Reshaping a nanobody against a DUF721 domain-containing protein

The target, a DUF721 domain-containing protein from Gammaproteobacteria: MPSPKPKNIDNLSVNAEGSLKYIFDNLSKIRQLDHIVKEKLHTNLGQHCRVINFRDNIIVIAAESSSWATRLKFESSELLSNLRSDGFPSLVSIKIVVSETSNNSKT

The starting nanobody: DVQLVESGGGSVQAGGSLRLSCAASGRNIVLRLAAWFRQAPGKEREFVVAIDAGNGVASYADSVKGRFTISVDNAKDTVYLQMNSLKPEDTAVYYCAALISRRGSSVPTKYWGLGTQVTVSS

Predicted complex (target, then binder):
Amino acid sequence: MPSPKPKNIDNLSVNAEGSLKYIFDNLSKIRQLDHIVKEKLHTNLGQHCRVINFRDNIIVIAAESSSWATRLKFESSELLSNLRSDGFPSLVSIKIVVSETSNNSKT
Amino acid sequence: DVQLVESGGGSVQAGGSLRLSCAASGRNIVLRLAAWFRQAPGKEREFVVAIDAGNGVASYADSVKGRFTISVDNAKDTVYLQMNSLKPEDTAVYYCAALISRRGSSVPTKYWGLGTQVTVSS
């Protein structure tokens, strides 16, 4: 991605760069979790869902439409159990939201 | 003890229709979600349709959109699948599945029916 890391960012702006590092670390964690979730969901369902947030041991998964949210709700308790067994034992819940951006994309 | 009992399967000519029913029985149950899956011989079980019993929003597999319609009668805890314009590739055992909780609980459990055979002849 961007240019080489400049000098000692940690030495220059600890609080601000700490906040930026936390944001980037969280985005990377969200991408990892998205990959794991897609491995555990059926392929055709996973293509229409994505993990958009992970905070306080709550996973937020966006479904492309209310229809896909219905499908995901059917799978969600089993998904939660599988994730707890596979490295996320402290997960509290899965929150499902609808993001209609994909439904509005060109066909 | 919760049970799901499917009915309405059978044989039909291509282009015909069938209506499947799935009745949930048990004390103090609340139907949260319902779904139909199917499995043809030698194939993996596949998703057909699901519906949220609370808001009525359904999700259909692409292969059945426009031909199949799911509905729920919450008073009878019964799910229906209207299957129109049937094709030989719709031949399968159809399984009802549901997320059911006890009244007063928000924690649902998944239940499966035993399946009903649908056969569509050319």

The site is a helical stretch of the target from Ser66 to Glu78. Residues named outside that range belong to the binder, which is numbered sequentially, not by an antibody scheme. The structures and binding effects described here may be plausible, but they are only predictions.

The target's Phe74 sits among the binder's Leu33 and Ala35 in CDR1, framework Phe37, and Ala97, Leu99 and Lys110 in CDR3. Salt bridges link binder Asp52 to target Lys73, and binder Lys110 to target Glu78. CDR2 residues 57 to 59 lie along the target's Ser66, Ser67 and Thr70, while framework Phe47 rests on its Arg71.

The first mutant combines Ile51→Pro in CDR2 with Leu99→Pro and Lys110→Arg, and comes out far behind the start in the prediction. Leu99 and Lys110 originally flank the target's Phe74, while Ile51 only grazes Thr70. The mutant has no reliable placement. Prolines may distort the supporting strands, but no single replacement can be blamed.

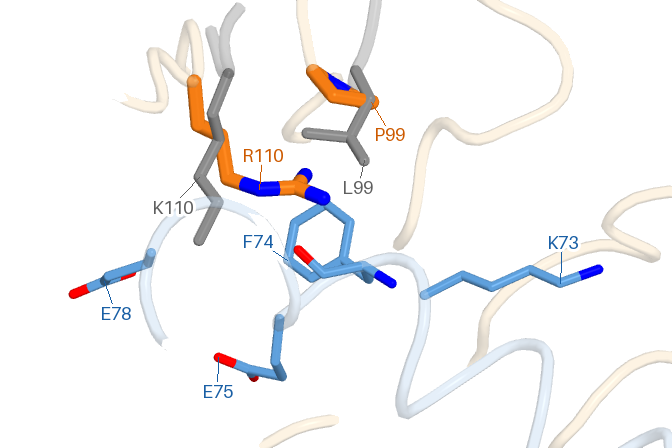
Lys110→Arg and Leu99→Pro overlaid on the earlier pose near target Phe74 and Glu78, with old side chains gray, new ones orange and target residues blue. The close-ups each come from a single predicted structure, whose polar contacts are dashed; only those that persist from model to model count as bonds in the text.

With Val57→Ile and Lys110→Arg, the modelled interface deteriorates sharply. No convincing complex remains. Arginine keeps the charge, but its broad tip may fit poorly where lysine meets the target's Phe74 and Glu78, although this pair does not isolate it.

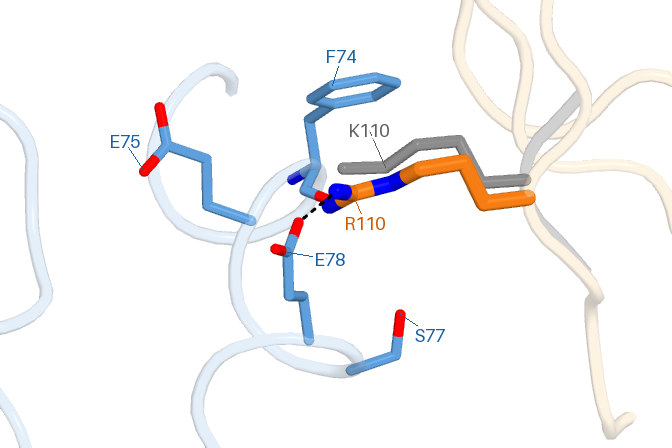
Lys110→Arg beside target Phe74, Glu75, Ser77 and Glu78.

Leu33→Val, Ile51→Trp and Asp52→Asn together are far inferior by the score. The binder's position becomes uncertain. Asparagine lacks the charge that pairs Asp52 with the target's Lys73, a plausible cost, though the bulky tryptophan or shorter valine could also matter.

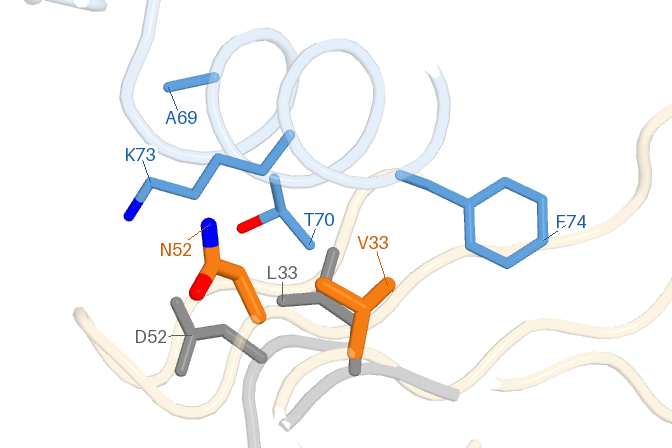
Leu33→Val and Asp52→Asn overlaid on the earlier pose near target Lys73 and Phe74.

Pairing Val57→Ile with Leu99→Val makes the modelled interaction stronger, and this mutant becomes the running best. Ile57 keeps valine's contact with target Ser66 and its backbone hydrogen bond to Thr70. Val99 still touches Phe74, and the binder's Lys110 gains a hydrogen bond to that residue's backbone, perhaps reflecting a closer fit. Since Ile57 is tolerated here, arginine looks the likelier problem in the second mutant.

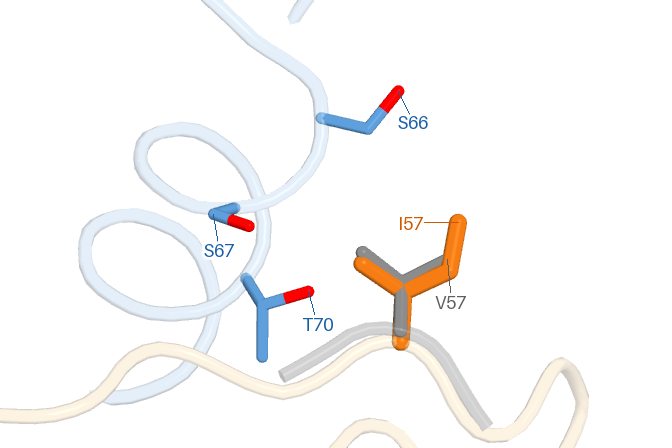
Val57→Ile beside target Ser66, Ser67 and Thr70.

Next come Asp52→Pro and Ala97→Val, which fall far behind the running best in the prediction. No dependable pose emerges. Proline cannot form the salt bridge to target Lys73, and valine may crowd Phe74; either could be responsible.

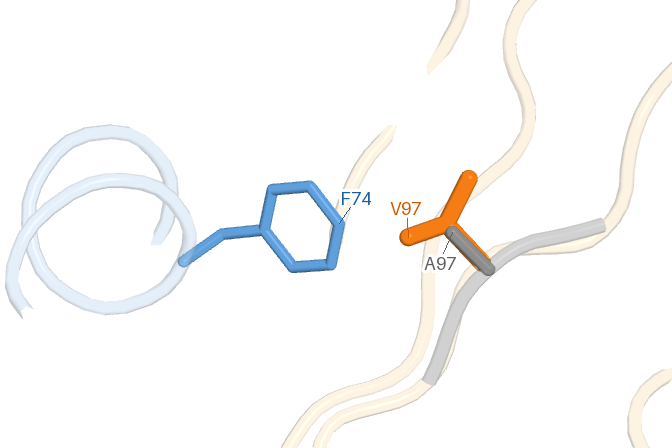
Ala97→Val overlaid on the earlier pose at target Phe74.

Leu33→Ile with Ile57→Ser is about level by the score, so neither is kept. Ile33 still meets the target's Lys73 and Phe74, and Ser57 adds a hydrogen bond to Ser66 while retaining the old contacts. Binder Trp112 reaches Phe74, but Ser59 loses its hydrogen bond to the Ser67 backbone. The gains and losses may cancel.

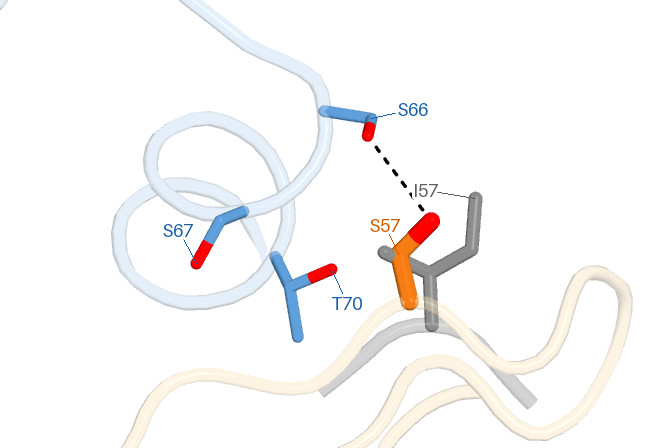
Ile57→Ser beside target Ser66, Ser67 and Thr70.

On its own, Ser59→Thr makes the modelled interaction much weaker. Serine nestles against the target's Ser67 and bonds to its backbone, whereas the threonine mutant cannot be placed with confidence. Both carry a hydroxyl, so the likely difficulty is finding room for the extra methyl group.

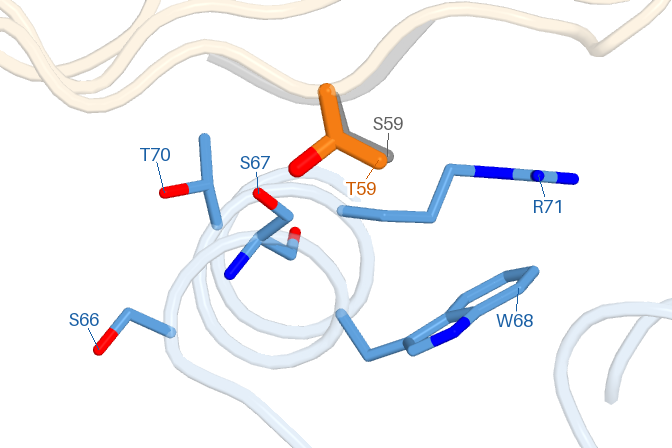
Ser59→Thr overlaid on the earlier pose near target Ser67, Thr70 and Arg71.

A mutant carrying Arg32→Gln in CDR1, with Asn55→Asp and Ile57→Val in CDR2, is inferior by the score. Position 32 makes no lasting contact either way, position 55 loses a faint touch on target Lys73, and Val57 has the same partners as isoleucine. These contacts do little to explain the decline.

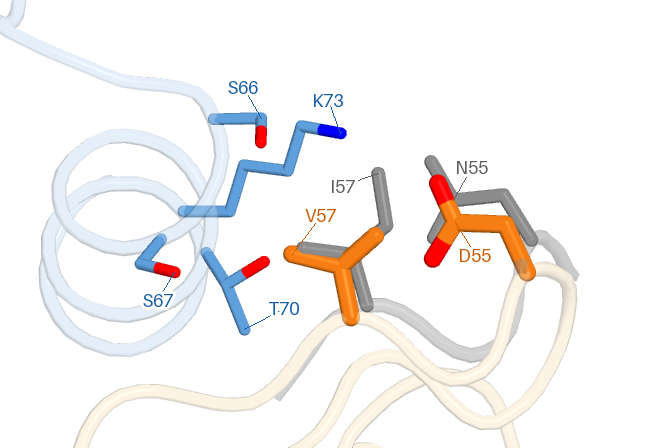
Ile57→Val and Asn55→Asp with target Ser66, Thr70 and Lys73.

With Leu33→Pro, the modelled interface deteriorates greatly. Proline still touches the target's Lys73 and Phe74, while binder Lys110 trades its hydrogen bond to the Phe74 backbone for a salt bridge with Glu75. So large a loss is not obvious from the contacts; proline may strain the binder's backbone.

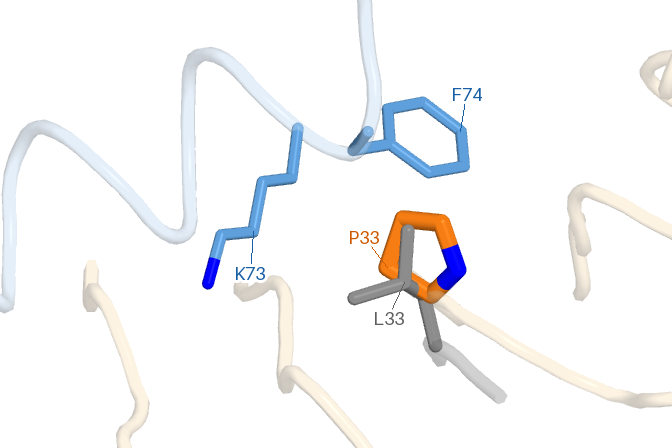
Leu33→Pro against target Lys73 and Phe74.

Asp52→Tyr comes out far behind in the prediction. A large neutral ring replaces the carboxylate facing target Lys73, and no credible complex is found. This single replacement suggests that aspartate's charge, its compact size, or both are needed.

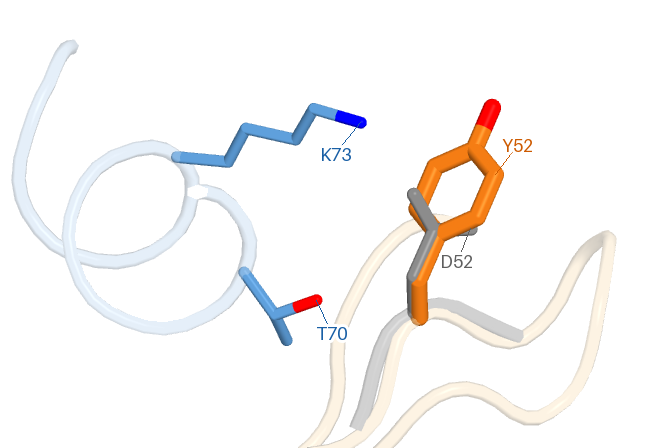
Asp52→Tyr overlaid on the earlier pose near target Thr70 and Lys73.

Combining Ala35→Val, Ile51→Thr and Asn55→Glu greatly weakens the modelled interaction. The binder has no settled position. Of the original residues, only Ala35 makes substantial contact, against target Phe74, so crowding there is one possible cause.

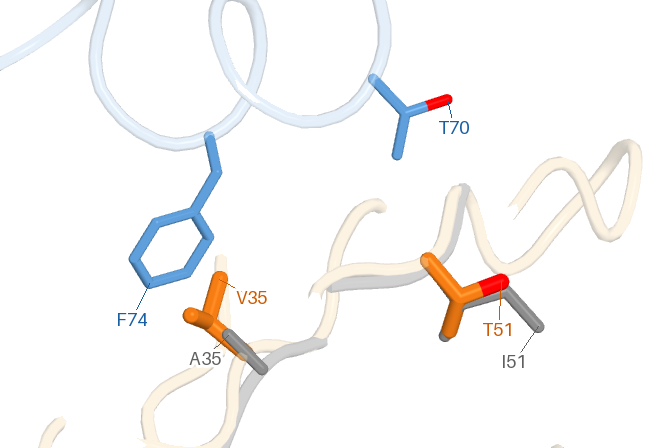
Ala35→Val and Ile51→Thr overlaid on the earlier pose near target Thr70 and Phe74.

With Ala97→Ser, the modelled interface improves, giving a new running best. Serine lies against the target's Phe74 as alanine does, and binder Ser59 loses its hydrogen bond to Ser67. No new contact accounts for the gain, though the small hydroxyl may fill spare room beside the ring.

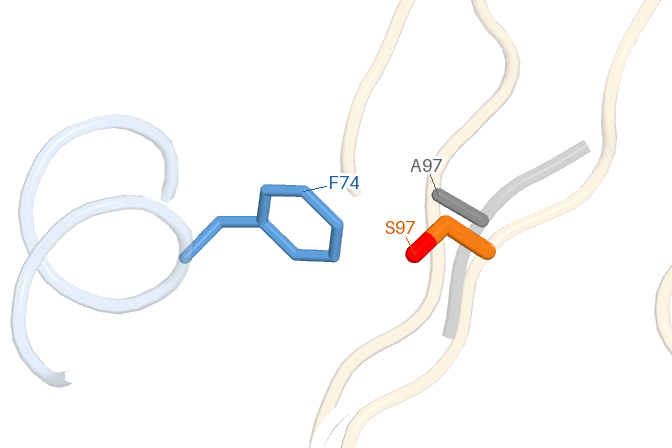
Ala97→Ser beside target Phe74.

Next door in CDR3, Ala98→Val leaves the prediction essentially unchanged and is not carried forward. Alanine only brushes the target's Phe74, and valine makes no consistent contact, suggesting that this side chain points away from the site.

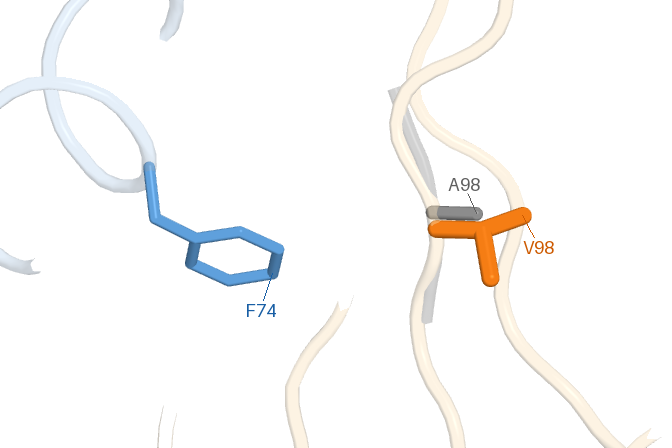
Ala98→Val near target Phe74.

Ser59→Tyr together with Ser97→Gly is far inferior by the score. The two serines touch the target's Ser67 and Phe74 respectively, and without them the pose is unresolved. Tyrosine may overfill a space that seems tight even for threonine, while glycine could loosen the pocket.

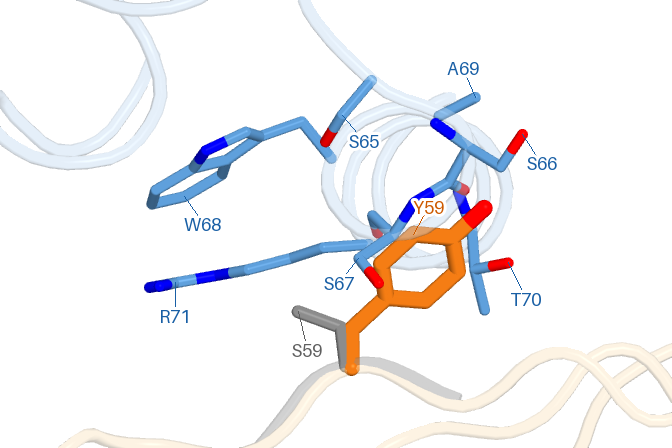
Ser59→Tyr overlaid on the earlier pose along target Ser65 to Arg71.

After Ser97→Ile, the modelled interaction gets much weaker. Isoleucine still contacts target Phe74, so a missing partner is not the explanation. Since alanine and serine both fit, the larger branched side chain probably crowds the ring, however attractive a hydrophobic group might seem there.

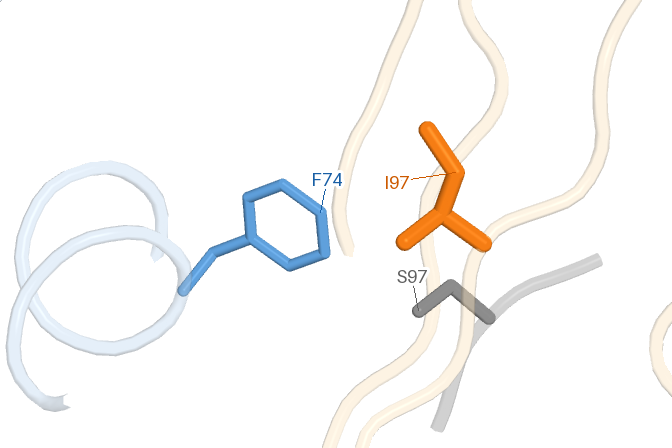
Ser97→Ile beside target Phe74.

Leu31→Ile and Leu33→Val in CDR1, joined by Pro108→Lys in CDR3, come out ahead in the prediction, and all three are kept. Position 31 still has no regular target partner, Val33 retains the contacts with target Lys73 and Phe74, and Lys108 newly grazes Ser77. Binder Lys110 adds a salt bridge to Glu75 and packing against Glu78. That fuller engagement may explain the gain, but no one replacement can take the credit.

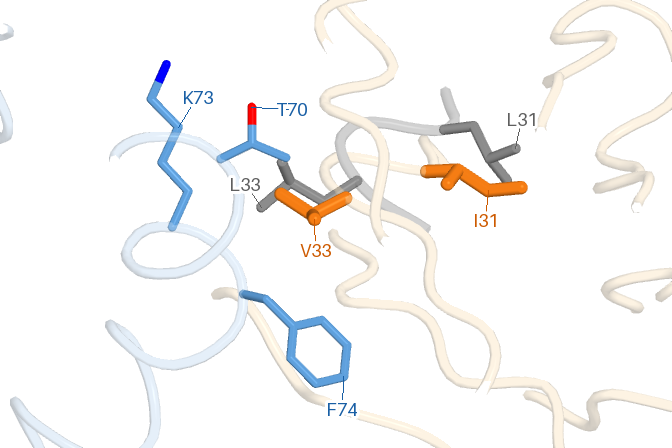
Leu33→Val and Leu31→Ile with target Thr70, Lys73 and Phe74.

This mutant is the overall best, far superior to the start by the score and with a confidently modelled interface. It carries Leu31→Ile, Leu33→Val, Val57→Ile, Ala97→Ser, Leu99→Val and Pro108→Lys.

Its sequence: DVQLVESGGGSVQAGGSLRLSCAASGRNIVIRVAAWFRQAPGKEREFVVAIDAGNGIASYADSVKGRFTISVDNAKDTVYLQMNSLKPEDTAVYYCSAVISRRGSSVKTKYWGLGTQVTVSS

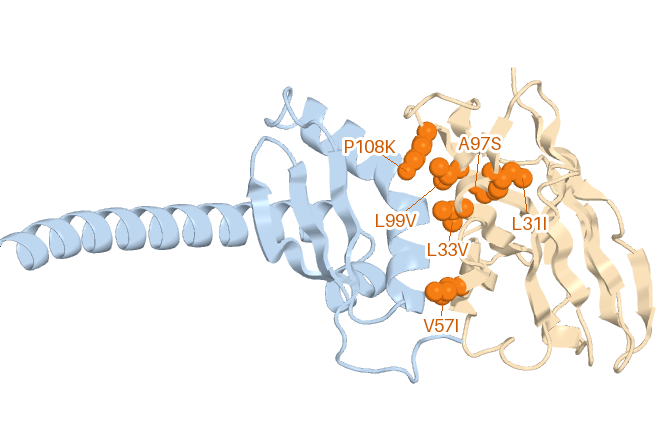
The final complex, with the target pale blue, the binder pale orange and side chains that differ from the start as orange spheres.

The predictions favor a snug pocket for the target's Phe74, built from the binder's aromatic Phe37, aliphatic side chains at 33 and 99, and small residues at 35 and 97, with serine preferred at 97. Around it they favor complementary charges: Asp52 for the target's Lys73, and Lys110 for its Glu75 and Glu78. A compact Ser59 suits the surface at target Ser67 and Arg71, where Phe47 also rests. Position 57, which hydrogen bonds through its backbone, appears more forgiving.

The replacements to avoid, by these predictions, are proline at 33, tyrosine at 52, and added bulk at 59 or 97. Other neutral residues at 52, valine at 35 and arginine at 110 are also suspect, though they appear only alongside other replacements.